# Side-chain swaps in a nanobody against a Naegleria ADF-H domain-containing protein

Target, the ADF-H domain-containing protein from Naegleria: MSNIEEALKKLFSHKDDTKSVVFEWDHKNKVAIITHEGVNGLDDVRAHLDASKVMLALFAVKSIDKDDSVETQRTYYVQLPFVGVNVKPLLRRDLNSLRNAITNAVKSGLNVHVTMEITSVEDIKVDELEKRLLNACGSHKPKGFQW

Starting nanobody, numbered sequentially along the chain: QVQLVESGGGLVQAGGSLRLSCAASGNIYNILSMGWYRQTPGSQRELVATIGGPGSPDAGNTNYVDSVKGRFTISGDNAKNTVYLQMSSLKPEDTAVYYCNLVTFDPPYGVYDTYWGQGTQVTVSS

Here is the predicted structure of the unmutated complex.
Amino acid sequence: MSNIEEALKKLFSHKDDTKSVVFEWDHKNKVAIITHEGVNGLDDVRAHLDASKVMLALFAVKSIDKDDSVETQRTYYVQLPFVGVNVKPLLRRDLNSLRNAITNAVKSGLNVHVTMEITSVEDIKVDELEKRLLNACGSHKPKGFQW
Amino acid sequence: QVQLVESGGGLVQAGGSLRLSCAASGNIYNILSMGWYRQTPGSQRELVATIGGPGSPDAGNTNYVDSVKGRFTISGDNAKNTVYLQMSSLKPEDTAVYYCNLVTFDPPYGVYDTYWGQGTQVTVSS
Repeated sequence: MSNIEEALKKLFSHKDDTKSVVFEWDHKNKVAIITHEGVNGLDDVRAHLDASKVMLALFAVKSIDKDDSVETQRTYYVQLPFVGVNVKPLLRRDLNSLRNAITNAVKSGLNVHVTMEITSVEDIKVDELEKRLLNACGSHKPKGFQW
Repeated sequence: QVQLVESGGGLVQAGGSLRLSCAASGNIYNILSMGWYRQTPGSQRELVATIGGPGSPDAGNTNYVDSVKGRFTISGDNAKNTVYLQMSSLKPEDTAVYYCNLVTFDPPYGVYDTYWGQGTQVTVSS
């Protein structure tokens, strides 16, 4: 099992503490490499995006609903394809190669609930992510998300 | 709607025993794990024991935090969606609120759901 496959298994496991994985494209070697694996979800992503690189971030976010008898948490997954503003125009299409490499590493296809393409960390708006997550929910919409 | 009913907590002297139970009911399927966590004031919930659910590749497999190995035993009754924690050789350090935990997988939405009960107090006096 490749290190990419292992990292993705950890992210999507209910038993593992991994809540974020950040990949970058190595143009010279034509491979995806792991830039970061972490437990802090979106905070890890914000800290590890590089304006000179083509990257793909995946992270988990939880909804929490509590009533008198039970607390329910549901885990959703977000994918952020990223092309930094300092990436040369010819290299910008490497994003497709990176996305394909990650998708192919998970033969069954990962069920990410929101995908949002970004060019800078400032594009990551929590209120926009919440709107998209609510649209991806089924009939039972959560009351809020834990960021 | 899922419900978790915890019972069996209480006050016991050190060296004593308690048996906790947690019955899950409602629209439940694809149980991945059931188990127990505990929490003292000012701390995060700590894993105590889990057992793999019938909807999991880990069905029947148990896991324990090191501090309870040899003293606590988790078991399940899949017909009743009930999990038990047999606690023996209890120590004052075991004093905590014990929470039932249920993890399910919801295939139509491709998500994991985690449920927590209200908790039951266990107090071990010296």

All structures and binding outcomes here were predicted by computation, not measured.

## G110→H + T114→E + Y115→I

In CDR3, G110 grazed target N111 and H113, T114 paired its backbone with target Q73, and Y115 lay against target V70 and T72. Together, the swaps were predicted to favor binding, and the variant became the parent sequence. H110 rested on target N111, I115 preserved the tyrosine's contacts, and E114 added a salt bridge to target K62. That charge pair plausibly helped, although no swap was tested alone.

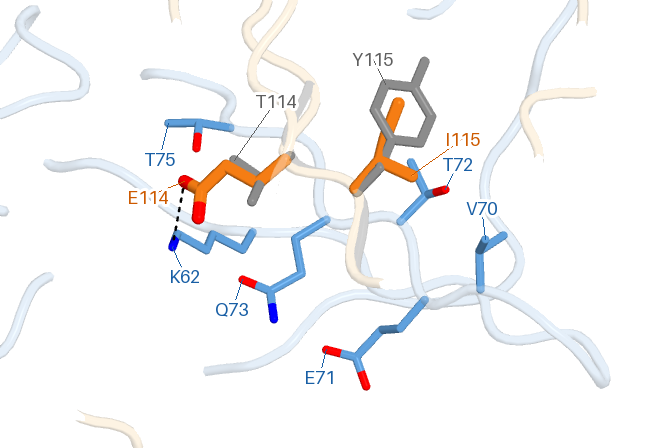
T114→E + Y115→I near target K62, V70, T72 and Q73, with old side chains gray, new ones orange and target residues blue. In every panel, a dashed line is a polar contact in that particular model; only those that persist from model to model count as bonds in the text.

## V103→L

V103 in CDR3 touched target H14. Relative to the parent sequence, leucine reduced predicted binding and was dropped. It still reached H14, but binder L32 no longer did, perhaps displaced by the larger neighbor.

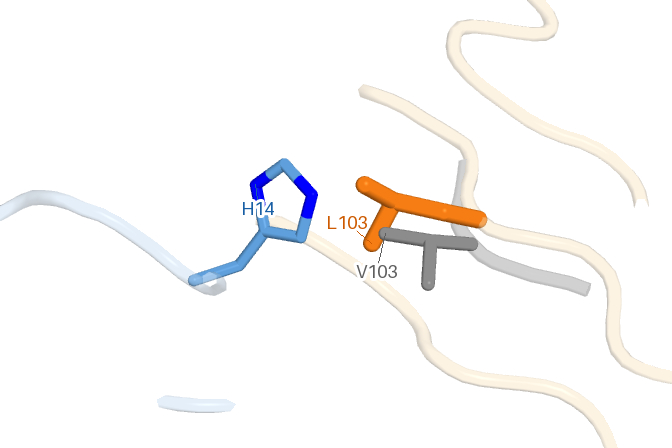
V103→L beside target H14.

## D113→Y

D113 in CDR3 lay against target T72 and formed a salt bridge with target R74. Predicted binding deteriorated sharply after the swap. Tyrosine touched R74 but lost both the bridge and T72, suggesting that bulk could not substitute for negative charge.

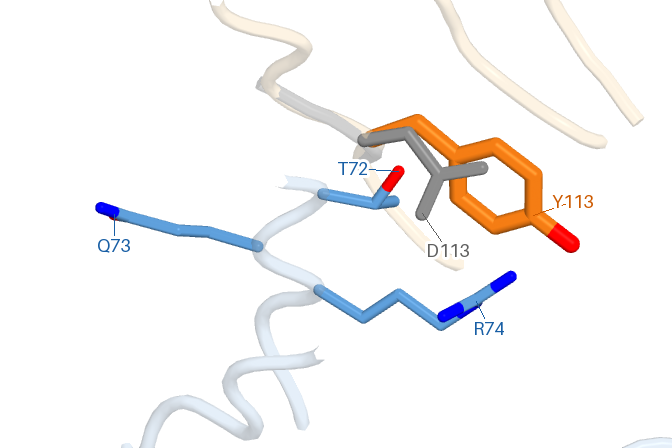
D113→Y beside target T72, Q73 and R74.

## H110→G + I115→Y

H110 contacted target N111, and I115 contacted target V70 and T72. Reverting both seemed to hurt modelled binding. Glycine only brushed the target, tyrosine retained the isoleucine's partners, and binder D113 left T72. Since E114 remained, at least one of its companion swaps evidently contributed.

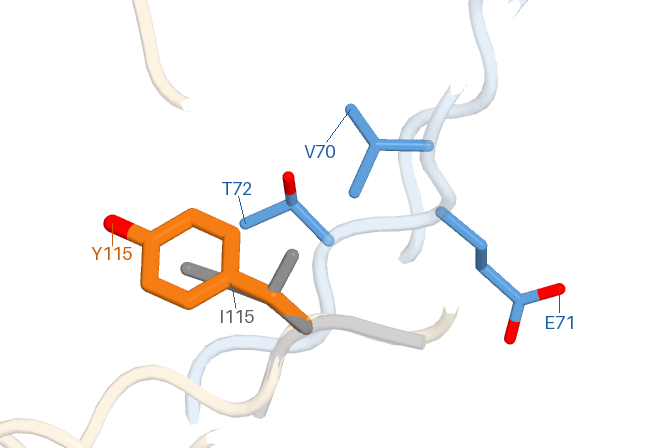
I115→Y beside target V70, E71 and T72.

## Y112→K + D113→N

Y112 in CDR3 rested on target H14 and hydrogen-bonded to the backbones of target F12 and T75, while D113 bridged to target R74. In the model, this pair left the nanobody worse at binding. Lysine kept the hydrogen bonds but lost H14, and asparagine offered R74 a hydrogen bond without a charge. Either loss could have been responsible.

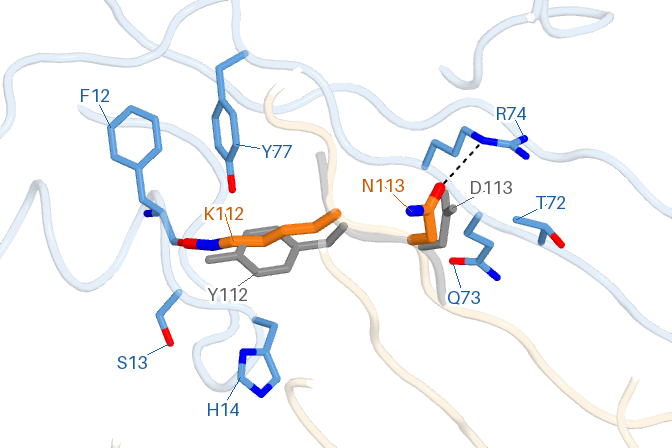
Y112→K + D113→N near target F12, H14 and R74.

## D58→Y + Y109→P + V111→A

D58 in CDR2 formed a salt bridge with target K15. In CDR3, Y109 made a backbone hydrogen bond to target H113, and V111 touched target Y76 and H113. With these swaps, the nanobody was expected to bind far less avidly. Y58 found no lasting partner, P109 touched target N111, V112 and H113 without the hydrogen bond, and A111 scarcely reached the surface. The damage could not be assigned to one swap.

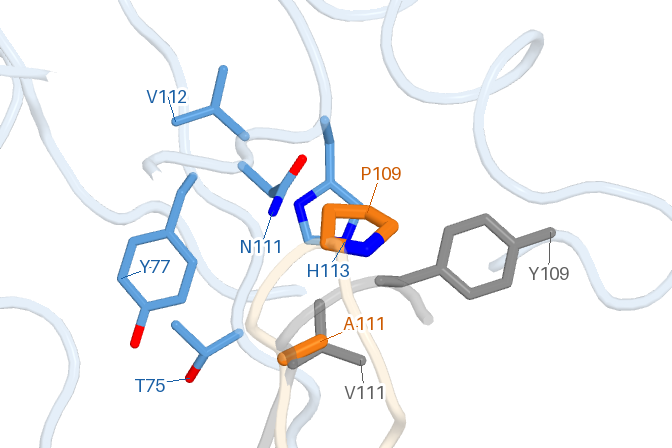
Y109→P + V111→A near target T75, Y77, N111, V112 and H113, with the old binder laid onto the new pose.

## V111→F

V111 sat against target Y76 and H113. Phenylalanine here was predicted to favor binding and entered the parent sequence. It kept both contacts and added target R74, although binder I115 lost target T72. The broad ring probably filled this site better, where aromatic side chains and an arginine offered suitable packing partners.

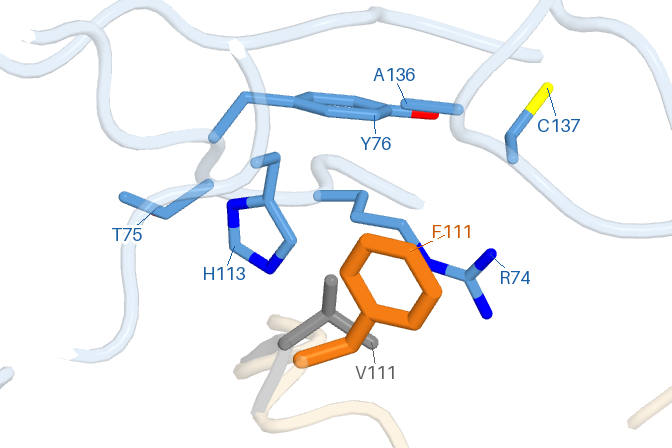
V111→F among target R74, Y76, H113 and C137.

## I28→L + Y109→M

I28 in CDR1 had no persistent target contact, and Y109 bonded through its backbone to target H113. This variant improved predicted binding and became the parent sequence. L28 stayed off the interface, M109 kept the backbone bond, and binder Q3 lost a hydrogen bond to target S69. The contacts did not explain the gain.

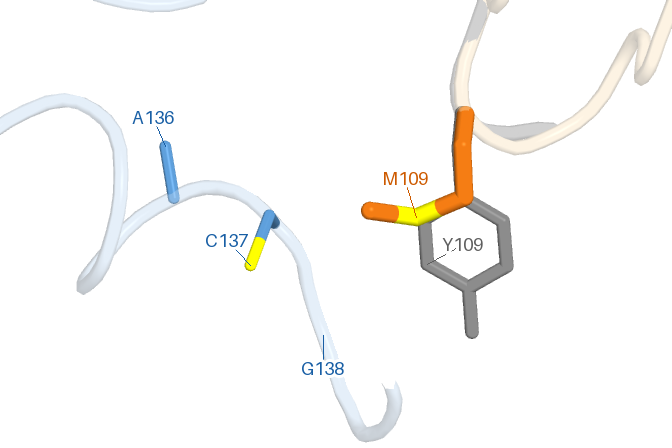
Y109→M near target A136, C137 and G138.

## L32→S + H110→L + E114→L

L32 in CDR1 touched target H14, H110 engaged target N111 and H113, and E114 bridged to target K62. Computed binding deteriorated greatly. Serine hardly reached H14, L110 lost the backbone hydrogen bond to H113, and L114 exchanged the salt bridge for contact with H14. New contacts elsewhere apparently could not offset these losses.

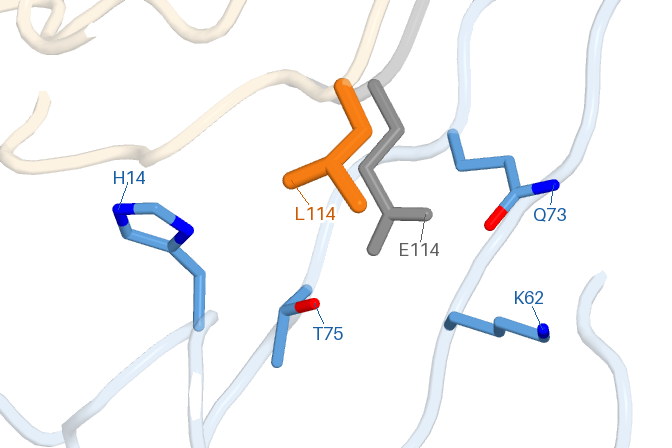
E114→L near target H14, K62 and Q73.

## L32→G + I115→Y

L32 lay against target H14, and I115 against target V70. The combination seemed to hurt predicted binding. Glycine lost H14, while tyrosine reached both V70 and target T72. Binder D113 left T72, as in the earlier tyrosine reversion, so competition for that surface may have contributed.

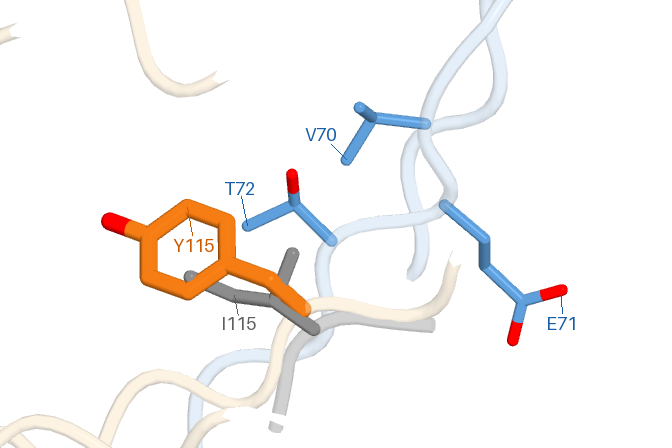
I115→Y beside target V70, E71 and T72.

## F111→S

F111 by now contacted target R74, Y76, H113 and C137. In the model, serine left the nanobody a poorer binder. It retained only R74, and binder H110 lost its backbone bond to target H113. Binder D106 gained a salt bridge to R74, but this apparently did not replace the ring's packing.

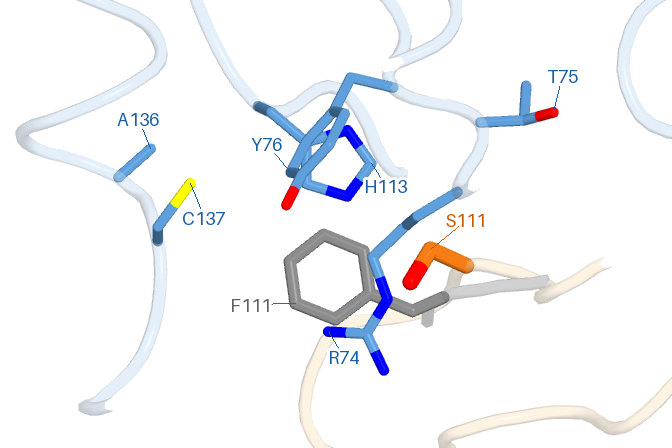
F111→S among target R74, Y76, H113 and C137.

## V103→L

V103, still touching target H14, was swapped again in the newer parent sequence. This time the nanobody was expected to bind much as before, and valine was retained. Binder L32 again lost H14, but binder E114 now touched and hydrogen-bonded to it, possibly compensating.

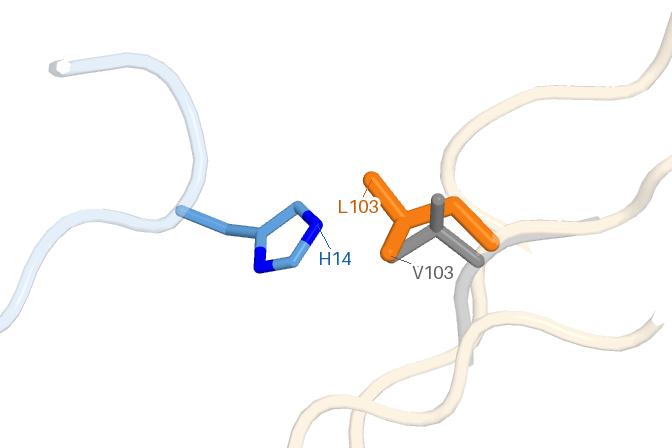
V103→L beside target H14.

## G53→S

G53 in CDR2 had no stable contact with the target. Serine had a neutral influence on predicted binding and was not kept. It too stayed clear of the target, and binder L32 lost target H14 at no evident cost.

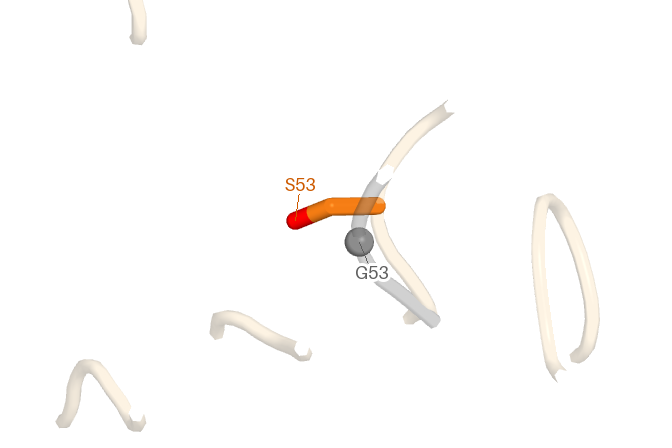
G53→S, with no target residue close enough to be drawn.

## D58→W + F111→R

D58 paired with target K15, and F111 occupied the site around target R74 and Y76. This variant greatly reduced predicted binding. Tryptophan lost the salt bridge. Arginine hydrogen-bonded to Y76 but gave up target H113 and C137 and brought positive charge close to R74. Repulsion probably added to the cost of the lost contacts.

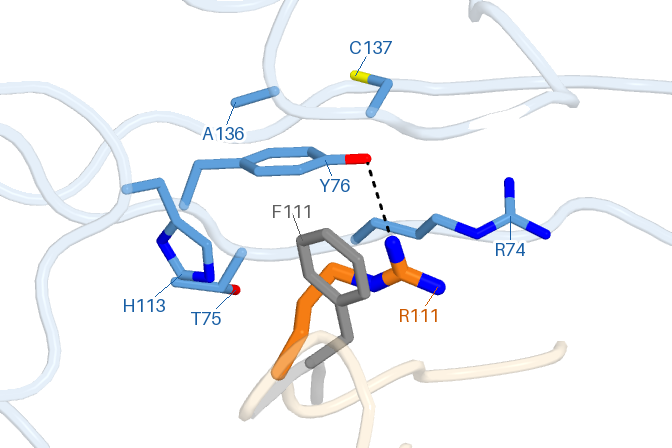
F111→R among target R74, Y76, H113 and C137.

## F111→L + E114→F + I115→A

F111 sat against target R74, Y76, H113 and C137, E114 bridged to target K62, and I115 touched target V70. Predicted binding deteriorated severely. The complex could not be modelled reliably, leaving no new contacts to interpret. Removing a ring, a charge and a hydrophobic contact together may have left CDR3 poorly anchored.

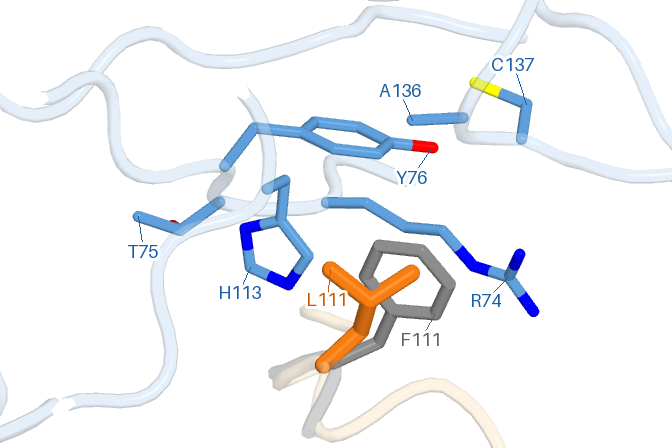
F111→L near target R74, Y76, H113 and C137.

## D113→L + E114→A

These adjacent acids formed salt bridges with target R74 and K62, respectively. Replacing them seemed to hurt modelled binding badly. Leucine still touched target T72 and R74, and alanine kept the backbone bond to target Q73, but both bridges disappeared. Shape and backbone pairing appeared insufficient without the complementary charges.

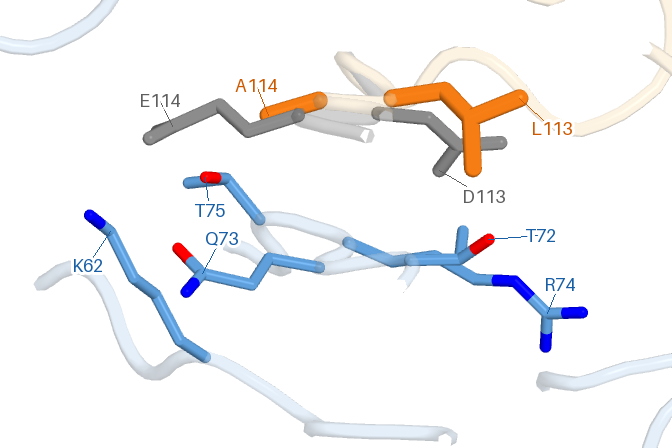
D113→L + E114→A near target K62, T72, Q73 and R74.

## Y29→N + D58→T + D113→F

Y29 in CDR1 had no regular target partner, whereas D58 and D113 bridged to target K15 and R74. In the model, these swaps left the nanobody far worse at binding. No dependable pose emerged. Losing the acids was a plausible cause, particularly since an aromatic residue at binder position 113 had already been costly alone.

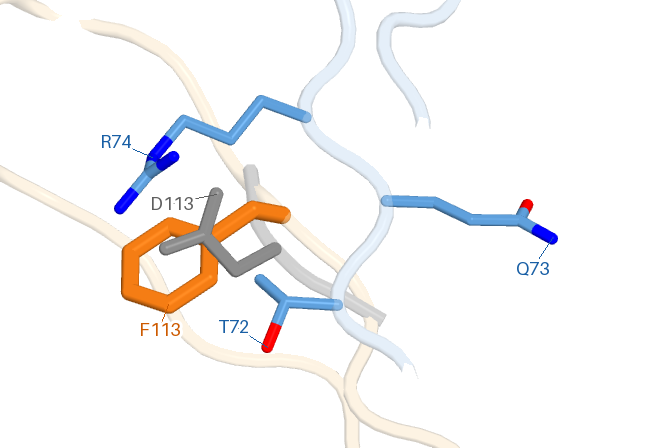
D113→F near target T72, Q73 and R74.

## D58→E

D58 formed a salt bridge with target K15. With glutamate, the nanobody was expected to bind about as avidly as before, and the parent sequence stood. The bridge persisted, suggesting that this site tolerated a longer acid.

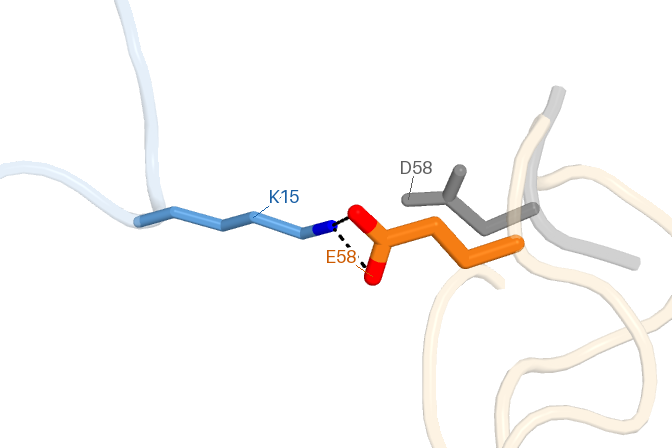
D58→E beside target K15.

## The final design and the target's preferences

The best design carried I28→L + Y109→M + G110→H + V111→F + T114→E + Y115→I. It was predicted to bind far better than the starting nanobody, with a confidently modelled interface.

Final sequence: QVQLVESGGGLVQAGGSLRLSCAASGNLYNILSMGWYRQTPGSQRELVATIGGPGSPDAGNTNYVDSVKGRFTISGDNAKNTVYLQMSSLKPEDTAVYYCNLVTFDPPMHFYDEIWGQGTQVTVSS

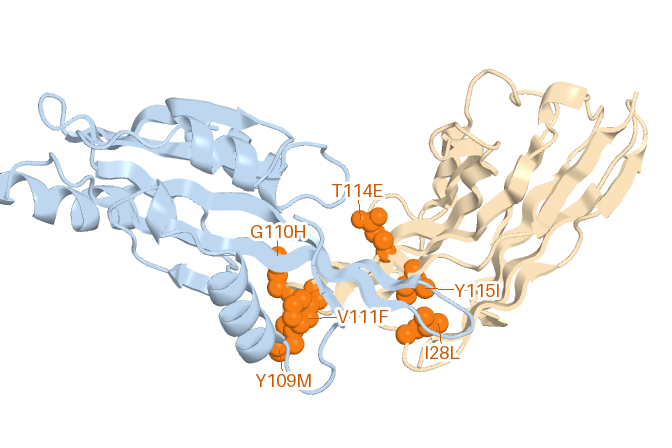
The final complex, with the target pale blue, the binder pale orange and side chains that differ from the start as orange spheres.

The predictions favored a binder whose Y112, E114 and framework W116 paired their backbones with target T75, Q73 and E71, with acidic side chains facing the surrounding basic residues. The clearest case was binder D113 opposite target R74. Binder E114 opposite target K62, and either acid at binder position 58 opposite target K15, fitted the same pattern, although those charges were removed only alongside other swaps.

At binder position 111, the predictions favored phenylalanine over valine or serine for the site lined by target R74, Y76, H113 and C137. With less direct evidence, they supported binder H110 beside target N111, I115 against target V70, and L32, V103 and Y112 around target H14. Binder L28 and M109 helped as a pair for unclear reasons.

The changes to avoid, on these predictions, were neutralizing the interface acids, shrinking binder residue 111, and placing positive charge beside target R74.